Minibinder variants against a Pseudoalteromonas thioredoxin domain-containing protein

The target is a thioredoxin domain-containing protein from Pseudoalteromonas.

Target sequence: MTSSAAKAERLSSPPLAASQQQLSKLLNQYKGQVVLLDFWASWCSPCRRSFPWFIAMQSKYQQQGLKVIAVNIDVERSDADAFLTEFAVNFNIIYDPDAVIGKQYQLKGMPSSFLIDKEGIVRFQHTGFVADKLDLYESHIKELIAK

Starting binder sequence: SVVEYLEELFENAKSNSEVLDSTIEAYAKYVESDDEDEKEEIAELIEEKLEEAIEEVGNKNSEYRSILAFMLFLLEENLEEESVESLKDFLKDQ

This is the structural model for those sequences.
């Protein structure tokens, strides 16, 4: 007899949005590595100040097992693309114009960052960009990489 | 403070819209209140201000539409589901 697990695979549940499928695929690919998941928008001034730090973290730790994923919530793709021209982005961008990923992560403000361990569990989360806490945030990255 | 956080968050848009500034201020009061009756009254005010903001600036600038969509997203749990859907539809129709 077919198992209930095999039947569930046949789309008996509501389909995920395309943006959720992209994120799920990347998180699955990155099992065994630490993921820094960041939420941003073109209109978000503190997000603009945080991007150089995310680029630096990806560059510094990618060979030690860090992957940055940045999720955009602009309603218009062109606004996000204009923002991105200002930076030499070295990580994956996911576009979430309907904020379905944002809702999944229950965002309370921006920027919002989630540090996900090698098993896929969120261990740290931060809202806003606080320059005085960057050393602390980096120490969390190092802690999770070392495990 | 919440007001300072929101002012920084929406810096590029807020100086160009009095109705958006007013909405941000109302939201900040909502977040800072510890009185449930006061929060309910502020939530109704925010709903009115969001409707006014969507009407005034929702069609003028994609950045403003994105900001309004995010404010609605943040307030979604604090507004009636029917009101949220109505405001989302109104924003889309602009």
């Amino acid at each position: 007899m077919t198992s209930s697990a095999a039947k569930a695979e046949r789309l008996s549940s509501p389909p995920l949005a395309a943006s959720q499928q992209q994120l799920s695929k990347l998180l699955n690919q990155y099992k065994g590595q630490v993921v820094l998941l960041d939420f941003w928008a073109s209109w978000c001034s503190p997000c603009r100040r945080s991007f150089p730090w995310f680029i630096a973290m990806q560059s510094k730790y990618q060979q030690q097992g860090l992957k940055v994923i940045a999720v955009n919530i602009d309603v218009e793709r062109s606004d996000a693309d204009a923002f991105l021209t200002e930076f030499a982005v070295n990580f994956n961008i996911i576009y979430d114009p309907d904020a379905v990923i944002g809702k999944q992560y229950q965002l309370k403000g921006m920027p919002s960052s989630f540090l996900i361990d090698k098993e896929g569990i969120v261990r740290f989360q931060h809202t806003g960009f606080v320059a005085d806490k960057l050393d602390l945030y980096e120490s969390h990255i190092k802690e999770l990489i070392a495990k | 403070s919440v007001v300072e956080y929101l002012e920084e968050l929406f810096e590029n848009a807020k100086s160009n819209s009095e109705v958006l500034d007013s909405t941000i201020e109302a939201y900040a009061k909502y977040v800072e209140s510890d009185d449930e009756d006061e929060k309910e009254e502020i939530a109704e005010l925010i709903e009115e201000k969001l409707e006014e903001a969507i009407e005034e600036v929702g069609n003028k600038n994609s950045e403003y539409r994105s900001i309004l969509a995010f404010m609605l997203f943040l307030l979604e749990e604090n507004l009636e589901e029917e009101s949220v859907e109505s405001l989302k539809d109104f924003l889309k129709d602009q």

Every structure and binding outcome here comes from computation rather than experiment.

The verdict on Ser62→Arg, in helix 4 of the binder, is reduced predicted binding. Serine rests against target Glu76 and hydrogen-bonds to target Asp79. Arginine forms a salt bridge with Asp79 but gives up Glu76, and binder Ser66 loses its contact with target Val75. Another new salt bridge, from binder Lys92 to target Asp98, apparently fails to compensate. The starting design remains the baseline.

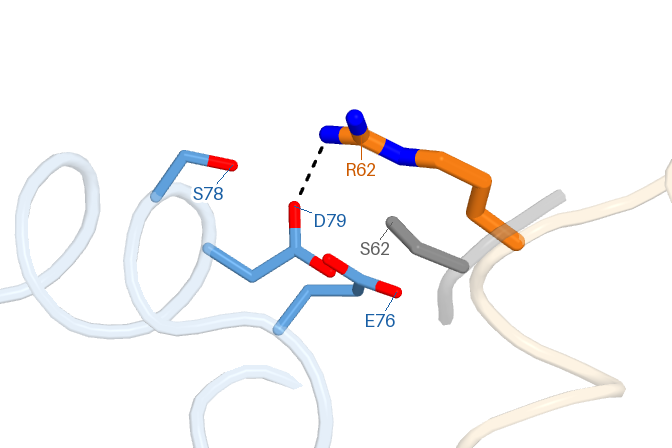
Ser62→Arg beside target Glu76, Ser78 and Asp79, with the old side chain in gray, the new one in orange and target residues in blue. Dashes in these pictures mark polar contacts in a single prediction; a bond that most other predictions lack is treated as absent in the text.

With Glu11→Asp in helix 1, interaction with the target is predicted to be strongly disfavoured. Glutamate only grazes target Ser45, yet the aspartate variant cannot be placed reliably on the target. So slight a contact does not explain the loss, though aspartate's lower helix propensity may contribute.

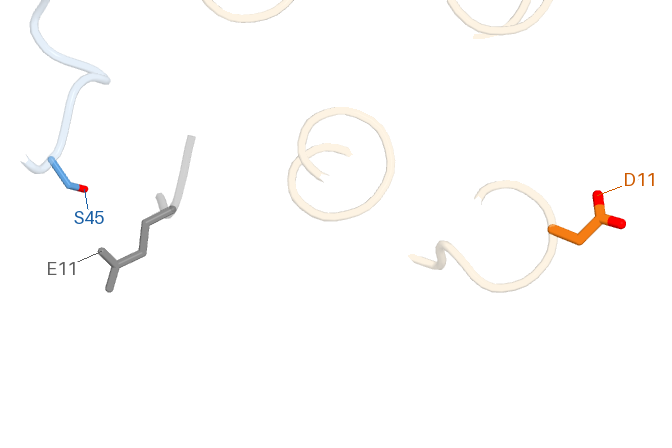
Glu11→Asp laid onto the baseline pose, with target Ser45.

Against the target, the Leu74→Glu form is predicted to perform far worse than the baseline. This helix 4 leucine lies against target Lys108. Glutamate could in principle pair with that lysine, but the modelled complex has no dependable arrangement. The position probably needs nonpolar contact with the hydrocarbon part of the lysine.

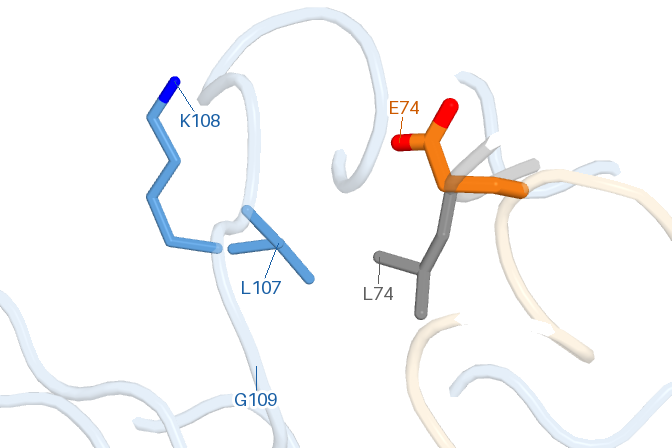
Leu74→Glu with target Leu107, Lys108 and Gly109.

Leu9→Ile, in helix 1, is expected to weaken the complex. Leucine touches target Trp43, Cys44 and Met110, whereas isoleucine holds no consistent contact. The two are equal in size and both nonpolar, so branching next to the backbone may be what spoils the fit.

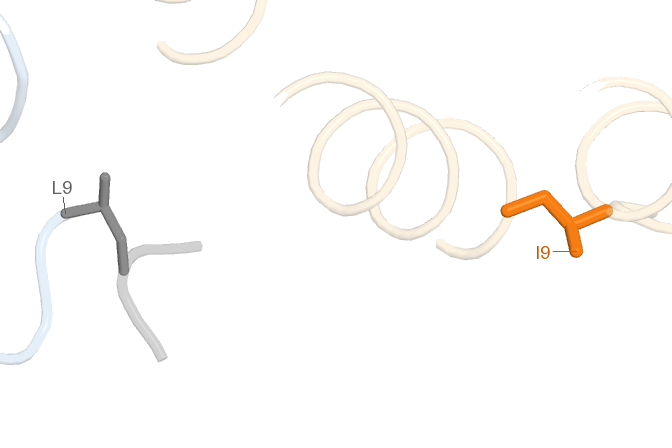
Leu9→Ile with the old binder laid onto the new pose and no target residue close enough to draw.

The verdict on Phe90→Ala, in helix 5, is greatly improved predicted binding. Neither residue keeps a stable contact with the target in this comparison, so direct contacts do not explain the gain. Removing the bulky ring may let the binder's helices settle more favourably. This variant becomes the baseline.

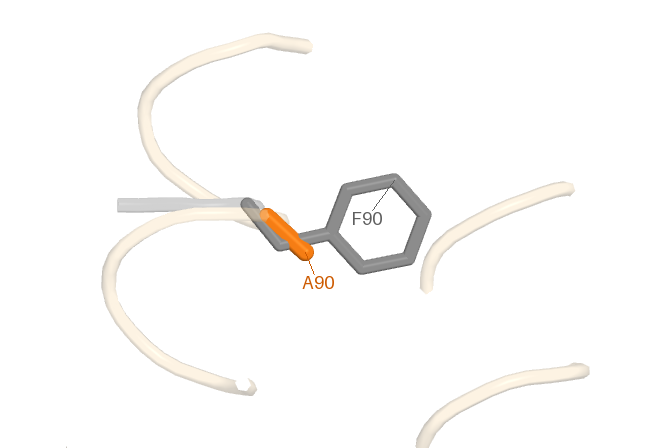
Phe90→Ala, with no target residue close enough to draw.

With Ser66→Phe in helix 4, interaction is predicted to be strongly disfavoured. In the new baseline, serine hydrogen-bonds to target Trp43 and the backbone of target Val75. Phenylalanine has no hydroxyl for these bonds and probably crowds the site, and the variant finds no reliable binding position.

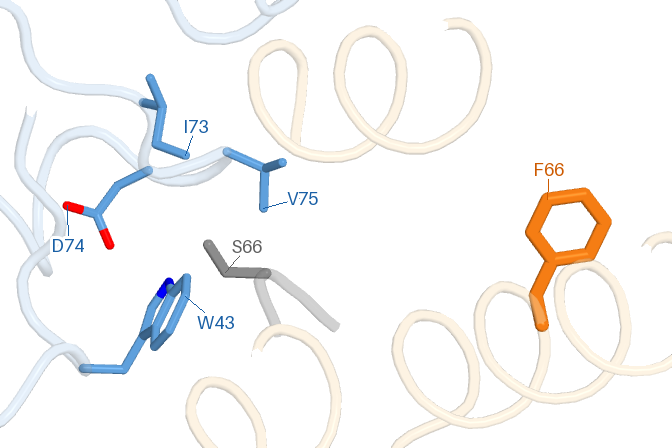
Ser66→Phe laid onto the baseline pose, with target Trp43, Ile73, Asp74 and Val75.

The Phe10→Tyr form is predicted to perform far worse than the baseline. The helix 1 phenylalanine sits against target Trp43, and with tyrosine the binder's placement becomes uncertain. The only addition is a hydroxyl, which suggests that the ring's surroundings lack either room or a polar partner for it.

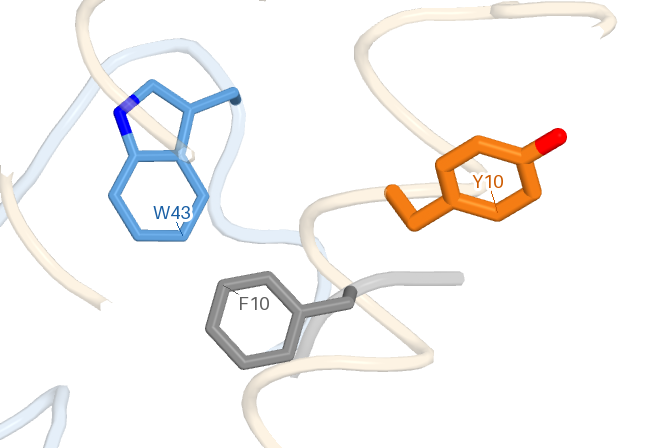
Phe10→Tyr laid onto the baseline pose, with target Trp43.

Ala69→Trp, in helix 4, is expected to weaken the complex severely. Alanine just brushes target Val75, and the tryptophan variant yields no trustworthy arrangement. A broad, rigid ring may be hard to accommodate here, even beside a nonpolar target residue.

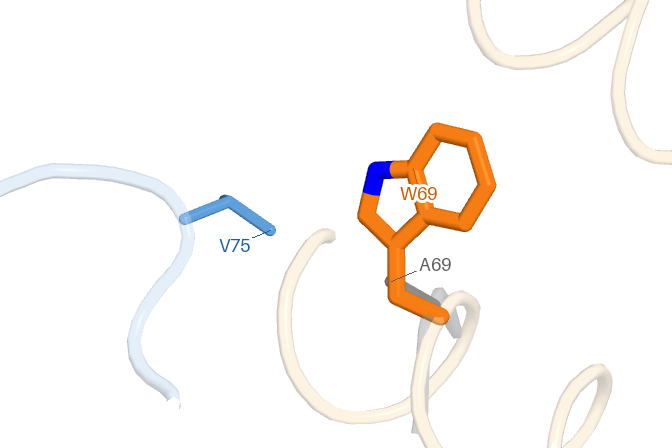
Ala69→Trp laid onto the baseline pose, with target Val75.

The verdict on Glu8→Lys, in helix 1, is greatly reduced predicted binding. Glutamate lies against target Pro46 and Arg49 and forms a salt bridge with the arginine. Lysine keeps no lasting contact. Binder Leu9 also loses target Cys44 and Met110, and binder Phe10 loses target Trp43. Repulsion from Arg49 plausibly helps dislodge this stretch of helix.

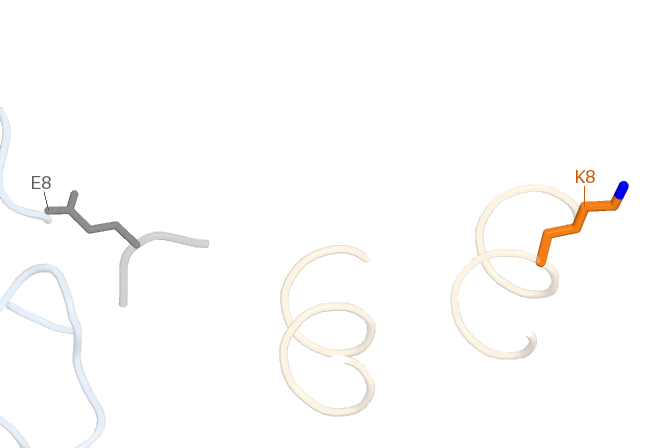
Glu8→Lys with the old binder laid onto the new pose and no target residue close enough to draw.

With Ala69→Lys, interaction is predicted to be favoured. Lysine, like alanine, only skims target Val75, but the binder shifts on the target. Binder Glu80 gains a salt bridge and close contact with target Lys108, and binder Glu82 gains a hydrogen bond to target Thr127. In exchange, binder Tyr5 loses its hydrogen bond to the backbone of target Met110, and binder Glu8 loses its contact with target Pro46 and its salt bridge with target Arg49. The benefit seems to come from this repositioning, which a flexible lysine may allow where tryptophan does not. The substitution joins Phe90→Ala in the baseline.

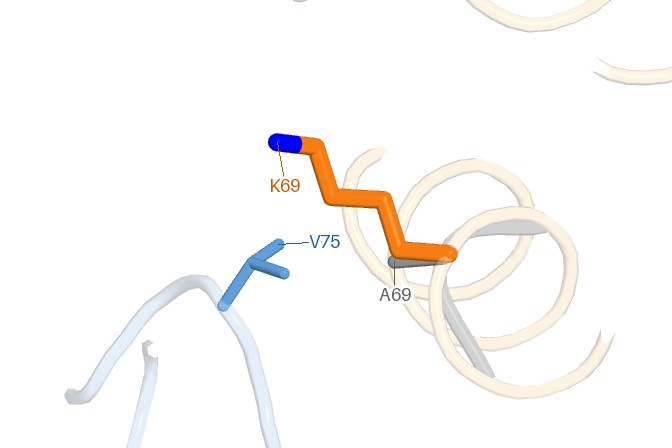
Ala69→Lys with target Val75.

The Ser62→Arg form, made on this updated baseline, is predicted to perform worse than it. Arginine now keeps the contact with target Glu76, hydrogen-bonds to target Ser78 and forms a salt bridge with target Asp79. Binder Leu74 also reaches target Gly109. However, binder Glu63 moves against target Trp43, losing its hydrogen bond to target Ser42 and its like-charge contact with Asp79. Rearranging this patch may cost more than the added contacts return.

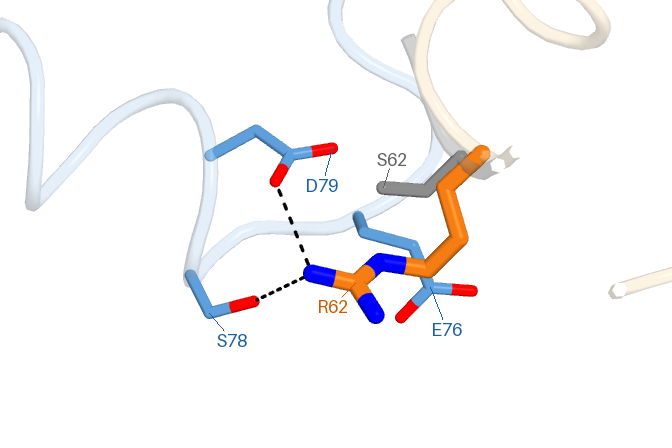
Ser62→Arg with target Glu76, Ser78 and Asp79.

Lys92→Arg, in the loop after helix 5, is expected to leave the strength of the complex about unchanged. Lysine touches target Ser45 and sits near the like charge of target Arg49, while arginine makes no persistent contact. Losing a contact and a repulsion together may balance out. The baseline keeps lysine.

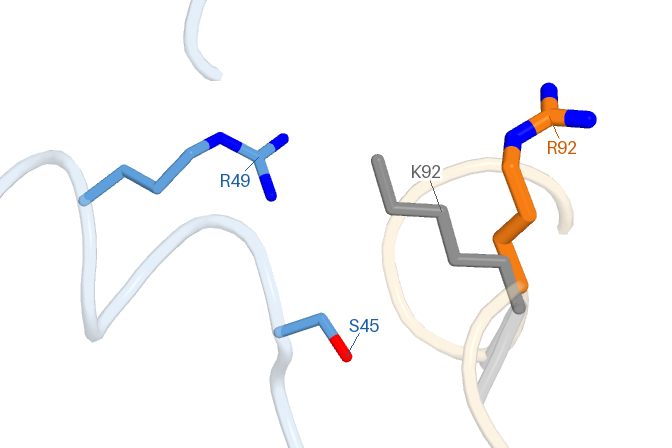
Lys92→Arg with target Ser45 and Arg49.

The verdict on Lys92→Gln is essentially unchanged predicted binding. Glutamine removes the positive charge near target Arg49 and retains only a glancing contact with target Ser45. Together with the arginine result, this suggests that the position contributes little, and the substitution is not carried forward.

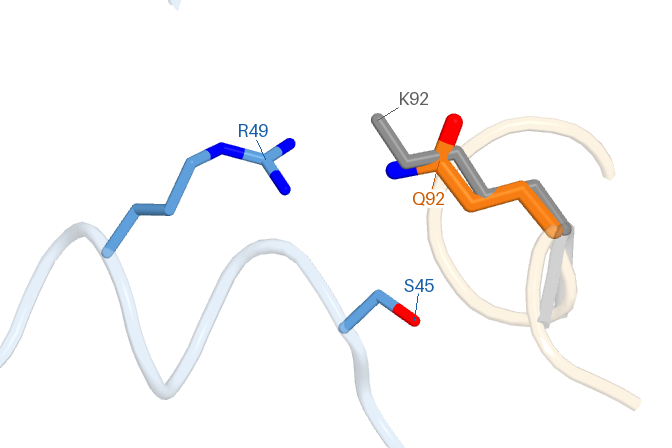
Lys92→Gln with target Ser45 and Arg49.

With Glu82→Arg in helix 5, interaction is predicted to be largely unaffected. Both side chains lie against target Lys108 and Thr127. The hydrogen bond to Thr127 disappears, while binder Asp89 gains a salt bridge with target Arg49 that may offset it. The baseline keeps glutamate.

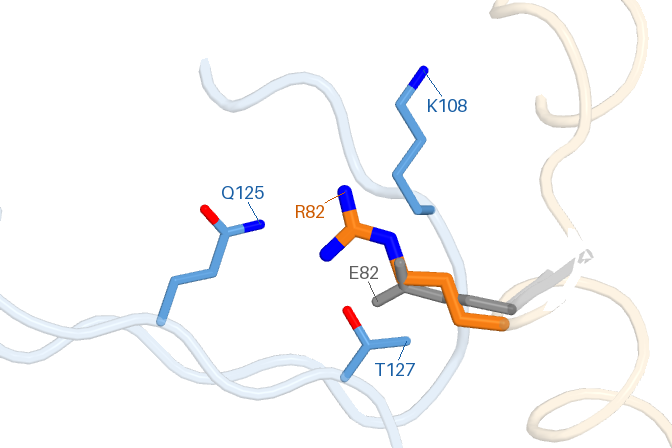
Glu82→Arg with target Lys108, Gln125 and Thr127.

The Ser62→Lys form is predicted to perform worse than the baseline. Lysine stays against target Glu76 but loses serine's hydrogen bond to target Asp79. Binder Glu63 and Leu74 change contacts just as they do with arginine, including the loss of Glu63's bond to target Ser42. Although this patch is acidic, it appears to suit a short hydrogen-bond donor better than a long cation.

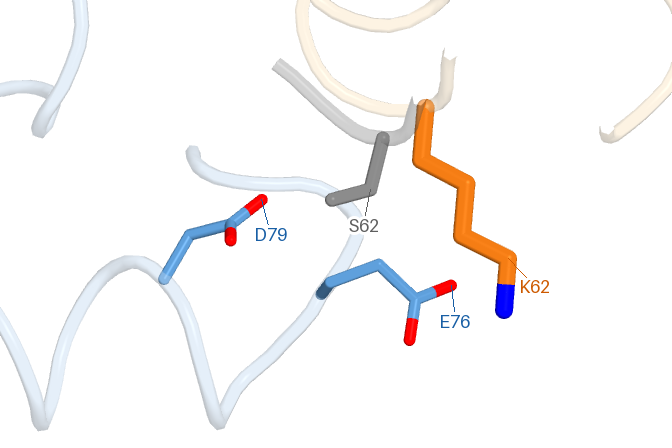
Ser62→Lys with target Glu76 and Asp79.

Ser66→Ile is expected to weaken the complex severely. Serine here hydrogen-bonds to target Trp43 and nestles against target Val75, whereas the isoleucine variant cannot be positioned with confidence. As with phenylalanine, added bulk and the missing hydroxyl are both plausible causes, and these variants do not separate them.

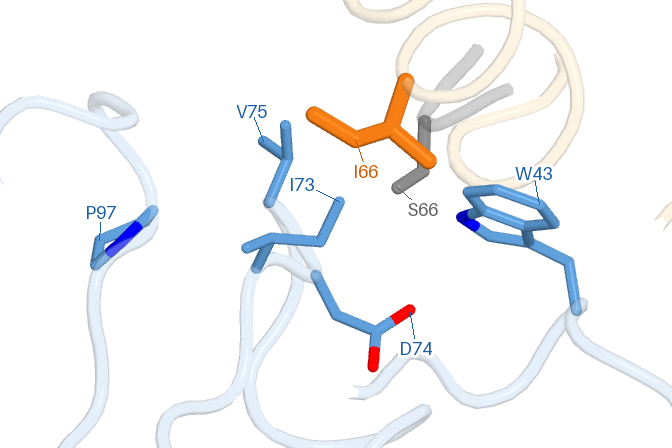
Ser66→Ile laid onto the baseline pose, with target Trp43, Ile73, Asp74, Val75 and Pro97.

The verdict on Lys69→Arg is roughly unchanged predicted binding. Arginine makes fuller contact with target Val75 than lysine does, without a clear benefit. Either flexible, positively charged side chain seems acceptable, and lysine stays.

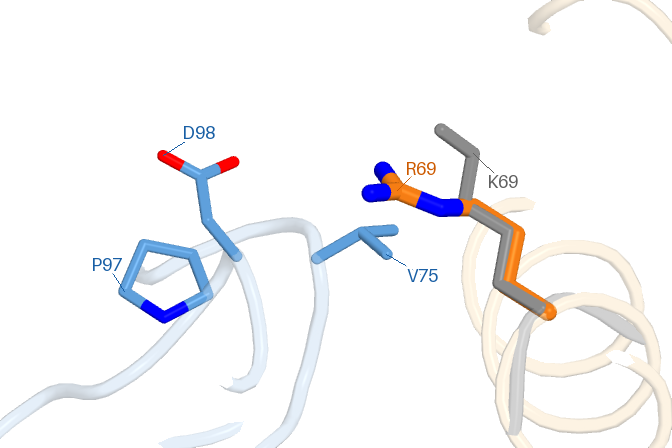
Lys69→Arg with target Val75, Pro97 and Asp98.

The best design carries Phe90→Ala and Ala69→Lys. It is predicted to bind far better than the start, and its interface is modelled with confidence.

Final binder sequence: SVVEYLEELFENAKSNSEVLDSTIEAYAKYVESDDEDEKEEIAELIEEKLEEAIEEVGNKNSEYRSILKFMLFLLEENLEEESVESLKDALKDQ

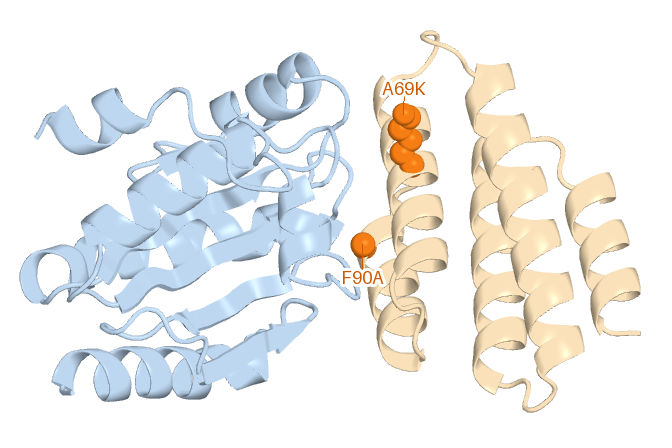
The final complex, with the target in pale blue, the binder in pale orange and the substituted side chains, Lys69 and Ala90, as orange spheres.

The predictions favour a binder that presents a nonpolar face of helix 4 to this target. In the final model, binder Phe70 meets target Trp43, Ile73, Gly109 and Met110, while binder Phe73 covers target Ala99, Gly102, Lys103 and Leu107. Binder Ile67, along with Leu91 from helix 5, adds contact with Trp43. Around them, binder Glu77 and Glu80 pair with target Lys103 and Lys108 respectively, and binder Ser83, Ser86 and Ala90 hydrogen-bond to the target backbone. These roles are read from the modelled structure alone.

Among the positions varied, the predictions favour small, hydrogen-bonding serines at binder positions 62 and 66, leucine at 74, alanine over phenylalanine at 90, and a flexible cation at 69. They also favour keeping binder Glu8, Leu9, Phe10 and Glu11, although those comparisons precede the shift in pose and helix 1 has no steady contacts in the final interface. Positions 82 and 92 tolerate the substitutions tried. The changes to avoid, on these predictions, are long cations at 62, larger nonpolar groups at 66, tryptophan at 69, an acid at 74 and charge reversal at 8. Even conservative substitutions at 9, 10 and 11 cost predicted binding.